Designing a minibinder for a molybdopterin synthase subunit

The target is the molybdopterin synthase sulfur carrier subunit from Euryarchaeota.

Target sequence: MVKVKLFANFREIAGVREVEIDARDVYELLNKLVVEFPKMRELVFEGDRVREYVNIMVNEDLVRGNKDLSPSDVVAIFPPVSGGK

Starting binder sequence: SLERKLKEIRDLKNIYRVLQILKKNIKKIPSNVNFEKLFKELVELIVKGEFNKEEFIKKYSEKEVSKEDLEKLIQLAALAYFEVIDEYIDELQ

Predicted starting complex, target first:
Amino acid sequence: MVKVKLFANFREIAGVREVEIDARDVYELLNKLVVEFPKMRELVFEGDRVREYVNIMVNEDLVRGNKDLSPSDVVAIFPPVSGGK
Amino acid sequence: SLERKLKEIRDLKNIYRVLQILKKNIKKIPSNVNFEKLFKELVELIVKGEFNKEEFIKKYSEKEVSKEDLEKLIQLAALAYFEVIDEYIDELQ
Repeated sequence: MVKVKLFANFREIAGVREVEIDARDVYELLNKLVVEFPKMRELVFEGDRVREYVNIMVNEDLVRGNKDLSPSDVVAIFPPVSGGK
Repeated sequence: SLERKLKEIRDLKNIYRVLQILKKNIKKIPSNVNFEKLFKELVELIVKGEFNKEEFIKKYSEKEVSKEDLEKLIQLAALAYFEVIDEYIDELQ
């Protein structure tokens, strides 16, 4: 189970600061996340693509595409600070 | 006024807290640039709600830090800011 930290709008929709998700990579994690929290789908996806405004950090590394995940990983999901990008 | 002074104190407290988190997370950016002024300005703008990404990058890119490193710094500062905001929300409960 990968620990997922949710901030700002993501935290507000989920109602929790953290959730654990069983996922092998970032895209699987995001898909499972929006299944559990359907209102989050419009924040995360535009069609089948992950929105540019979704910032993802795996441990201490910022991620721009898909990345394999290990159970010891911590994933942070957060929006931009003002300005939208 | 009292409200303005209270906001100024809160902003200073939040700036300090964000800077402490940011400094812990930023060890991977080269130290050959004086980051203290850059970090302070970035965090002050974010906490005060005055941050503009394009203007900040234009001001600092290619003179002190690459655009790629500035974008990473901005994302790390955003995360630090949201961690401080989360702590504040929890304290209100």

All structures here are computed, and every verdict on binding is a prediction from them, not a measurement.

1. In the starting binder, our first template, Leu79 and Phe82 in helix 4 cover the target's Phe7 and Phe78. Are leucine 79 to glutamate and phenylalanine 82 to serine tolerated together? No, predicted affinity falls sharply. The candidate finds no reliable binding position, probably because charged and small polar side chains suit this hydrophobic patch poorly.

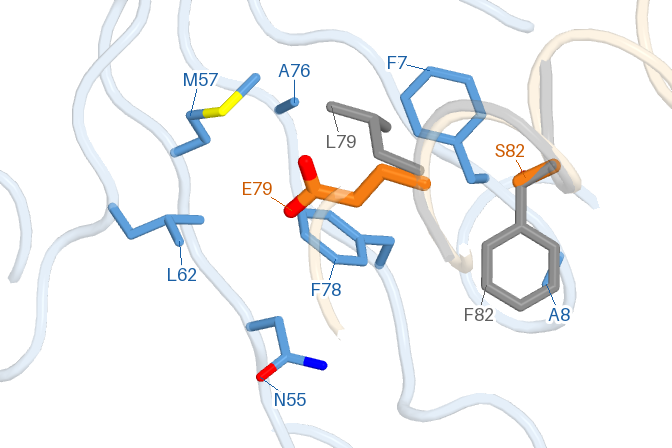
Glu79 and Ser82, overlaid on the earlier pose near target Phe7, Met57 and Phe78, with old side chains gray, new ones orange and target residues blue. Throughout, dashed lines are the polar contacts of just the one model drawn; the text counts only contacts that most of the models share.

2. Binder Ile46 rests on target Val81, and binder Asp90 forms salt bridges with target Arg11 and Arg17. Which binds more strongly, the template or a candidate with isoleucine 46 to alanine and aspartate 90 to glutamate? The template, by prediction. Ala46 only grazes Val81, and Glu90 pairs with Arg17 alone. Either loss could outweigh the new polar contacts to target Glu60 and Gly84.

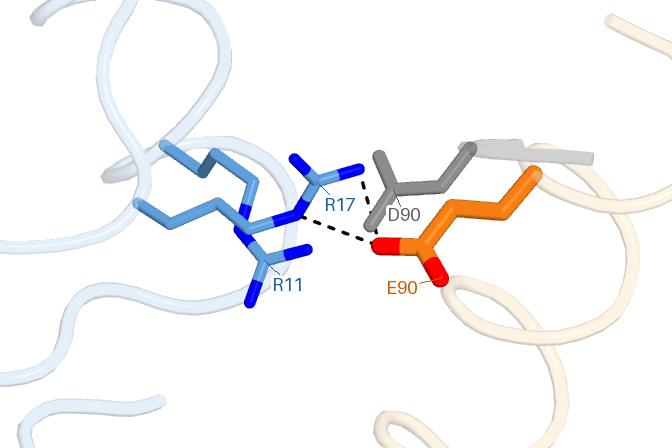
Aspartate 90 to glutamate, with target Arg11 and Arg17.

3. Binder Lys53 in helix 3 has no lasting target contact, while Phe82 nestles among target Phe7, Ala8, Phe78, Pro79 and Val81. Can lysine 53 to arginine with phenylalanine 82 to isoleucine be regarded as beneficial? No, the pair is predicted to be very detrimental. No dependable pose emerges. Position 82 is the likelier cause, since branched isoleucine cannot reproduce a broad, flat ring.

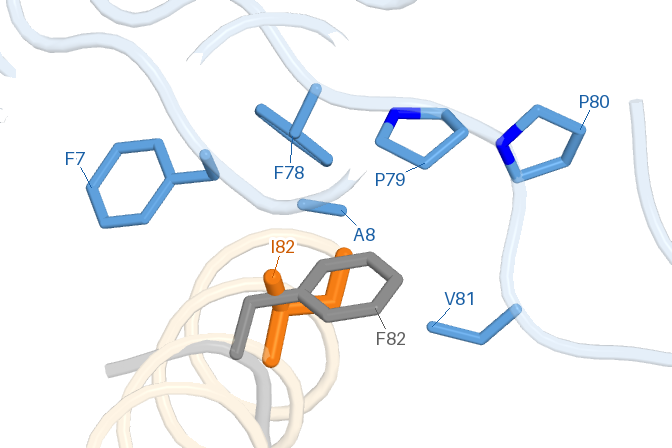
Phenylalanine 82 to isoleucine, with target Phe7, Ala8, Phe78 and Pro79.

4. The binder's loop residue Phe51 brushes target Val81 and Ser82, and its Gln75 hydrogen-bonds to target Asn55 and leans on Leu62. Should we expect phenylalanine 51 to asparagine and glutamine 75 to arginine to boost binding? No, expect a decline. Asn51 makes little contact. Arg75 keeps the hydrogen bond but brings positive charge near target Arg64, a plausible source of repulsion.

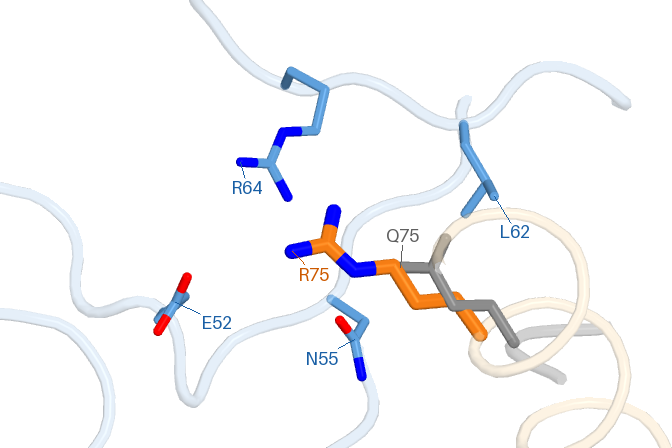
Glutamine 75 to arginine, with target Asn55, Leu62 and Arg64.

5. Binder Leu79 lies against target Phe7, Met57 and Phe78. Should leucine 79 to phenylalanine go into an affinity-maturation round? Yes, it is predicted to boost binding, and the candidate becomes the template. Phe79 meets the same hydrophobic partners, while binder Ala78 loses touch with target Val81. The ring may fit more snugly, but the contacts alone do not explain the gain.

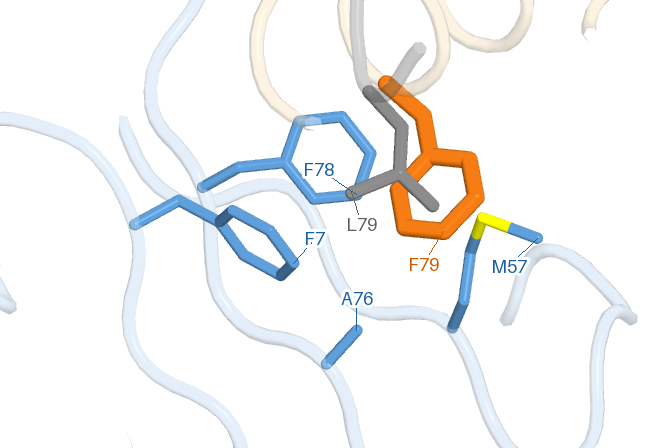
Leucine 79 to phenylalanine, with target Phe7, Met57, Ala76 and Phe78.

6. Binder Phe51 now makes backbone hydrogen bonds with target Gly83 and Gly84, and binder Ala78 touches target Phe78. Are phenylalanine 51 to valine and alanine 78 to glycine tolerated? Yes, predicted affinity is about unchanged, and the template stays. Val51 settles on target Val81 and Ser82, while Gly78 makes little contact. New contacts from helix 1 to target Glu60 and Leu62 may offset the losses.

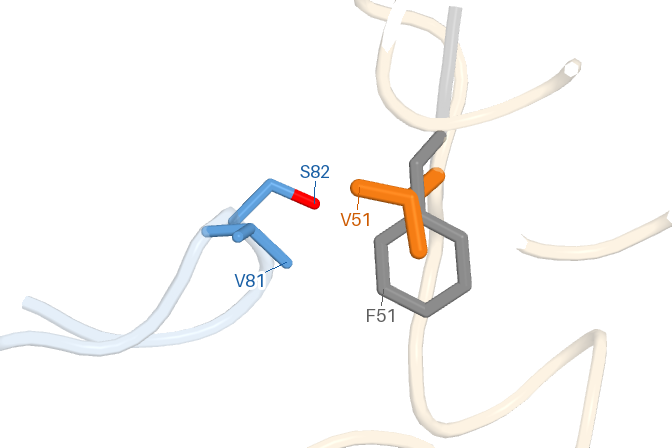
Phenylalanine 51 to valine, with target Val81 and Ser82.

7. The binder's loop residue Gly49 skims target Gly83, and its Phe82 sits among target Phe7, Ala8 and Phe78 through Val81. How does a candidate with glycine 49 to leucine and phenylalanine 82 to tyrosine rank? The template is predicted to bind more strongly. Tyr82 keeps most of the packing and hydrogen-bonds to the backbone of target Pro80, but Leu49 finds no steady partner. The added hydroxyl or the loss of a flexible glycine could be responsible.

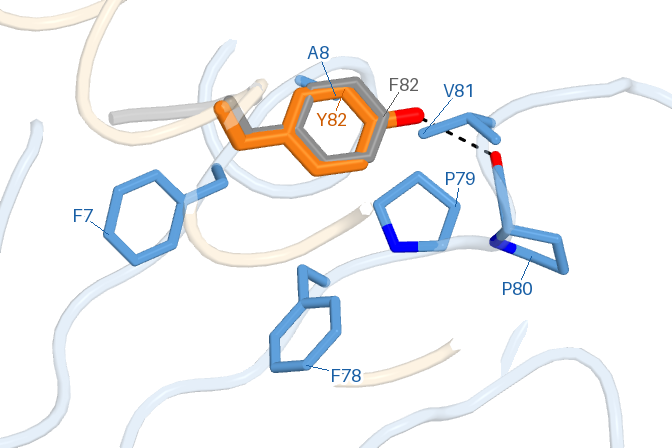
Phenylalanine 82 to tyrosine, with target Phe7, Phe78 and Pro80.

8. Binder Pro30 lies in a loop without regular target contact. Is proline 30 to lysine beneficial? No, it is predicted to be inconsequential, and the template is kept. Lys30 also stays clear of the target, which probably accounts for the result.

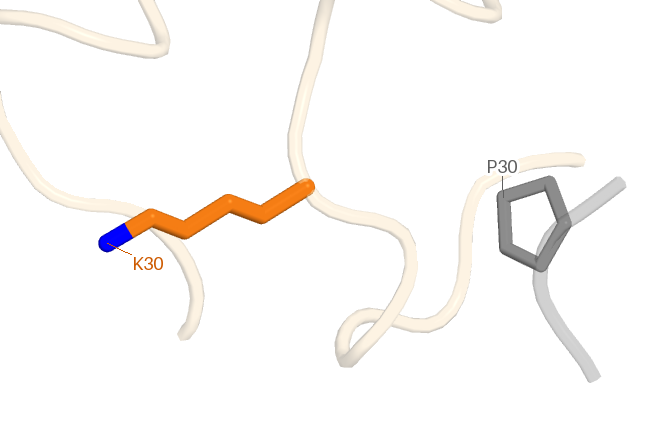
Proline 30 to lysine, with the old binder overlaid on the new pose and no target residue near enough to draw.

9. Binder Gln75 reaches target Asn55 and Leu62. Should we expect glutamine 75 to asparagine to boost binding? No, expect a decline. Asn75 still touches Leu62 but loses the hydrogen bond to Asn55, and binder Lys72 slips off Leu62. The amide, now a carbon shorter, seems unable to span the gap.

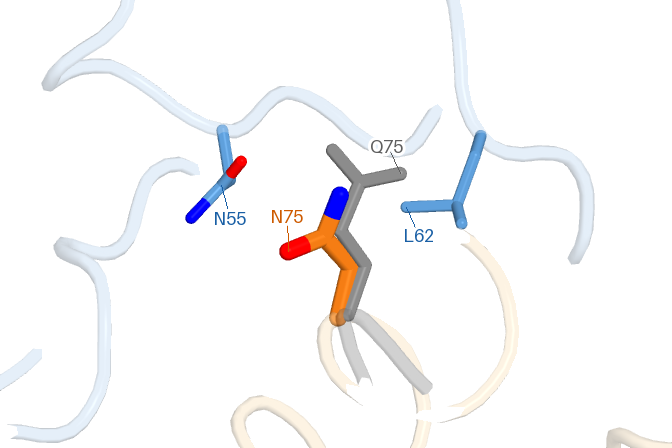
Glutamine 75 to asparagine, with target Asn55 and Leu62.

10. Binder Asn25 in helix 1 hardly meets target Glu60, while binder Asp86 touches target Phe7 and forms a salt bridge with Arg11. Should asparagine 25 to tyrosine and aspartate 86 to asparagine go forward? Yes, they are predicted to improve binding, and both enter the template. Tyr25 reaches across target Met57 and Glu60. Asn86 trades the salt bridge for hydrogen bonds to Arg11 and the backbone of target Leu6. Wider packing and the amide's ability to donate hydrogen bonds may each help.

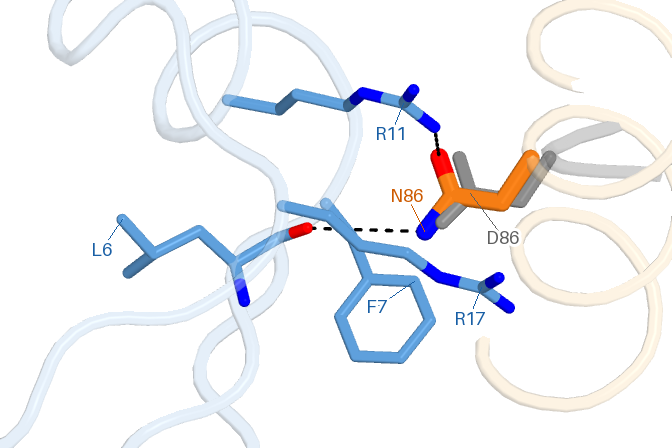
Aspartate 86 to asparagine, with target Leu6, Phe7 and Arg11.

11. Binder Phe82 still occupies its hydrophobic site, while nearby Ile85 has no stable target contact. Are phenylalanine 82 to serine and isoleucine 85 to phenylalanine tolerated? No, predicted affinity is lost. Ser82 touches only target Phe7, and Phe85 does not engage the target. A ring one helical turn along apparently cannot replace the one removed.

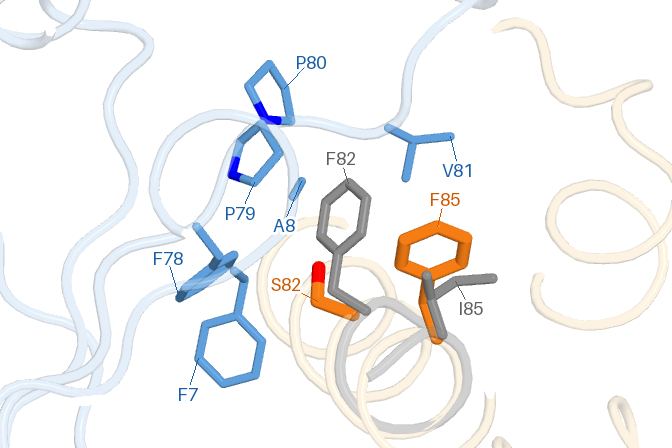
Phenylalanine 82 to serine and isoleucine 85 to phenylalanine, with target Phe7, Ala8 and Phe78.

12. Binder Tyr25 covers target Met57 and Glu60, and binder Glu83 touches target Phe7 and pairs with Lys5 and Arg17. Which binds more strongly, the template or a candidate with tyrosine 25 to phenylalanine and glutamate 83 to tyrosine? The template, by a wide predicted margin. Phe25 preserves its packing, but Tyr83 gives up the salt bridges, and binder Asn86 loses its bonds to target Leu6 and Arg11. This points toward the missing acid, though neither substitution is tried alone.

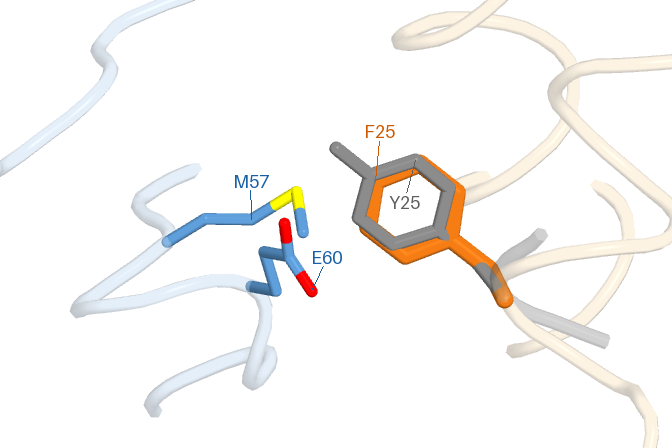
Tyrosine 25 to phenylalanine, with target Met57 and Glu60.

13. Binder Phe39 in helix 2 holds no steady contact with the target, while binder Leu76 rests on target Met57 and Leu62. Are phenylalanine 39 to serine and leucine 76 to tyrosine beneficial? Yes, by prediction, and both join the template. Tyr76 retains the packing and adds a hydrogen bond to the backbone of target Glu60, suiting a spot that is partly greasy and partly polar. Ser39 stays off the target, but an indirect contribution remains possible.

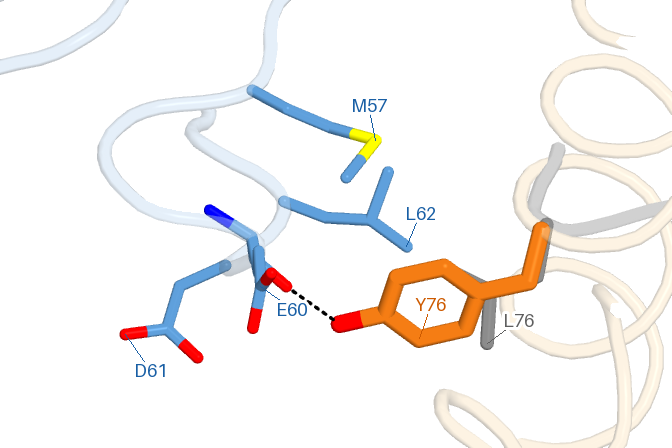
Leucine 76 to tyrosine, with target Met57, Glu60 and Leu62.

14. Binder Val47 in helix 2 has no persistent target partner. Should we expect valine 47 to tyrosine to boost binding? No, expect little change, so the template stands. Tyr47 finds no partner either, and a salt bridge appearing between binder Glu71 and target Arg64 brings no evident benefit.

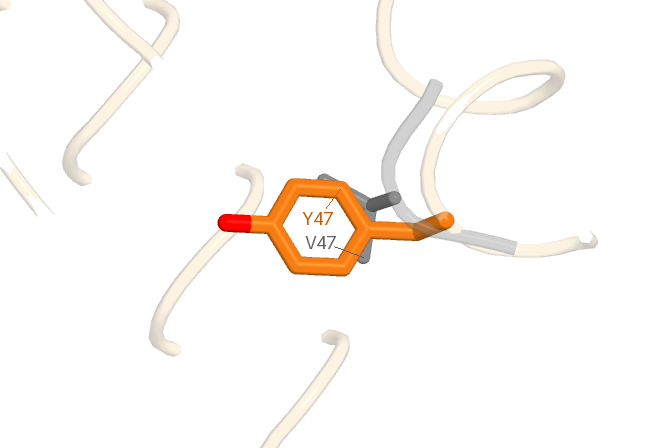
Valine 47 to tyrosine, with no target residue near enough to draw.

15. Binder Phe79 now contacts target Phe7, Met57, Ala76 and Phe78, and binder Ile89 lies along target Arg11. Should phenylalanine 79 to tryptophan and isoleucine 89 to glutamine go forward? No, they are predicted to undermine binding severely. Gln89 hydrogen-bonds to Arg11, but Trp79 loses Ala76, and binder Tyr25, Tyr76 and Phe82 each surrender a contact. The bulky indole may push its neighbors out of place.

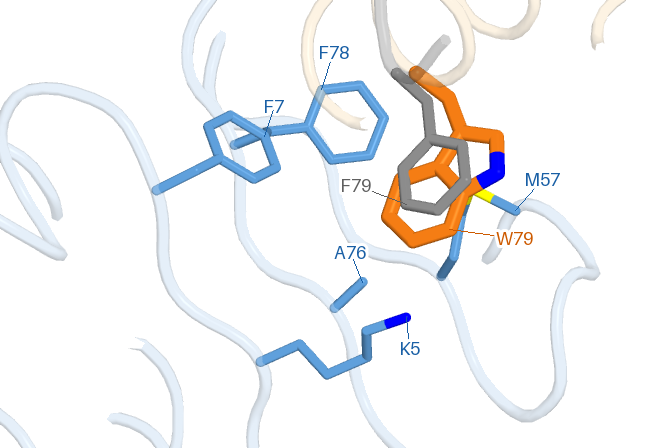
Phenylalanine 79 to tryptophan, with target Phe7, Met57, Ala76 and Phe78.

16. Binder Ala78 touches target Phe78, next to the patch under binder Phe79. Are alanine 78 to glutamine and phenylalanine 79 to leucine tolerated? No, predicted affinity drops steeply. Gln78 reaches target Pro80 and Val81, while Leu79 misses target Met57 and Ala76, and binder Lys72 and Tyr76 come off target Leu62. Leucine is already predicted to trail phenylalanine here, and the larger residue at 78 may also shift the helix.

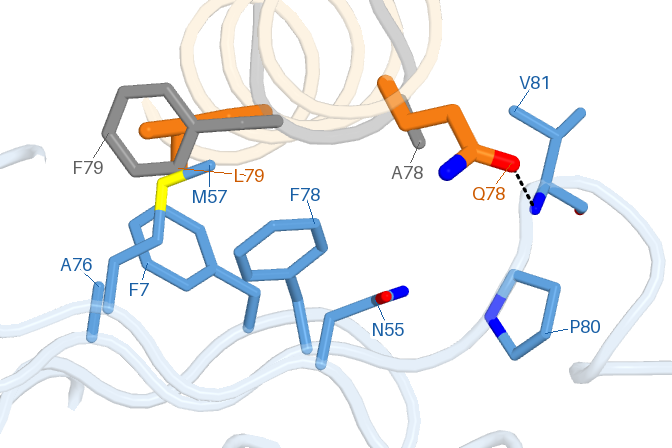
Alanine 78 to glutamine and phenylalanine 79 to leucine, with target Phe7, Met57, Phe78 and Val81.

17. Binder Phe79 spans target Phe7, Met57, Ala76 and Phe78. Which binds more strongly, the template or a candidate with phenylalanine 79 to valine? Neither, as their predicted binding is about equal, and Phe79 stays. Val79 keeps all those partners except Ala76. A ring therefore seems optional, and the contacts do not explain why valine matches phenylalanine when leucine falls short.

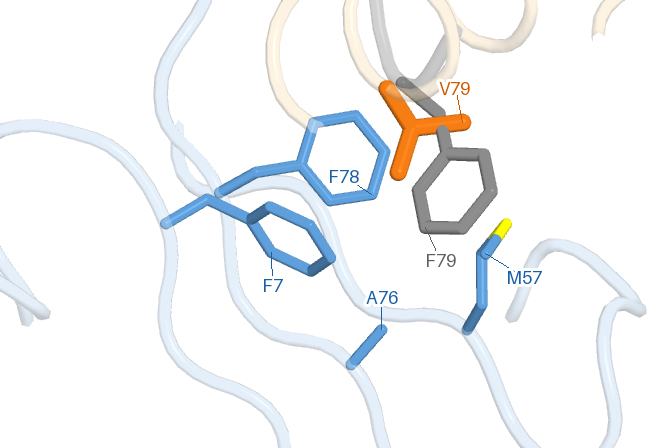
Phenylalanine 79 to valine, with target Phe7, Met57, Ala76 and Phe78.

18. With binder Phe79 on that same patch and Ile89 against target Arg11, are phenylalanine 79 to methionine and isoleucine 89 to leucine beneficial? No, they are predicted to be detrimental. Met79 keeps the same partners as valine, and Leu89 still touches Arg11. The contacts give no clear cause, though methionine's flexibility could carry a cost.

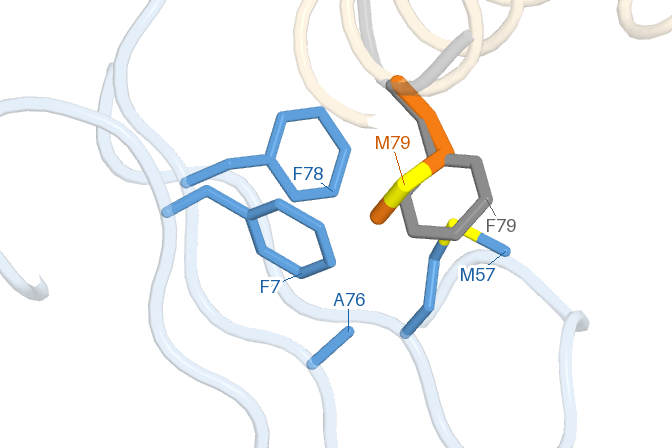
Phenylalanine 79 to methionine, with target Phe7, Met57, Ala76 and Phe78.

The best design is candidate 13, which has a confidently modeled interface and is predicted to bind far better than the starting binder. It carries asparagine 25 to tyrosine, phenylalanine 39 to serine, leucine 76 to tyrosine, leucine 79 to phenylalanine and aspartate 86 to asparagine.

Final binder sequence: SLERKLKEIRDLKNIYRVLQILKKYIKKIPSNVNFEKLSKELVELIVKGEFNKEEFIKKYSEKEVSKEDLEKLIQYAAFAYFEVINEYIDELQ

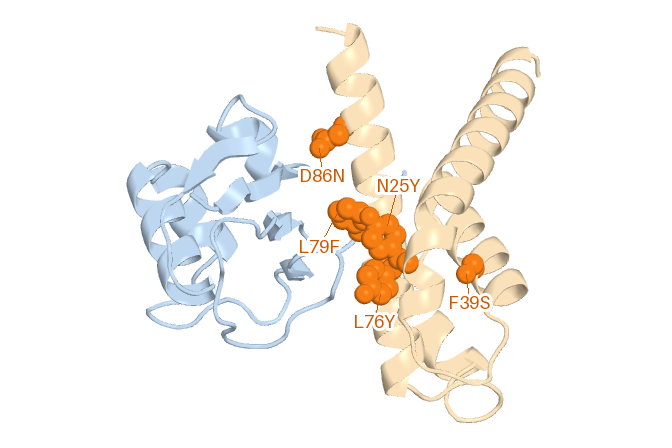
The final complex, with the target pale blue, the binder pale orange and side chains that differ from the start as orange spheres.

What does this target want from a binder? The predictions favor hydrophobic cover from helix 4 over the target's Phe7, Met57 and Phe78. That means phenylalanine at binder position 82 and phenylalanine or valine at 79, with a small residue at 78. Beside this core, they favor designs with binder Tyr25 and Tyr76 on target Met57 and Glu60, and Gln75, long enough to reach target Asn55.

Around the edges, the favored design matches the target's charges. Binder Glu83 and Asp90 face target Lys5, Arg11 and Arg17, while binder Lys24 and Lys28 face target Glu60 and Asp61. Binder Asn86 bonds to target Arg11 and the Leu6 backbone, and binder Ile46 and Ile89 rest on target Val81 and Arg11, respectively.

The predictions argue against shortening binder Gln75. Less certainly, because these substitutions come in pairs, they also disfavor replacing Phe82, putting glutamate or tryptophan at 79, removing the acid at 83, or placing positive charge near target Arg64.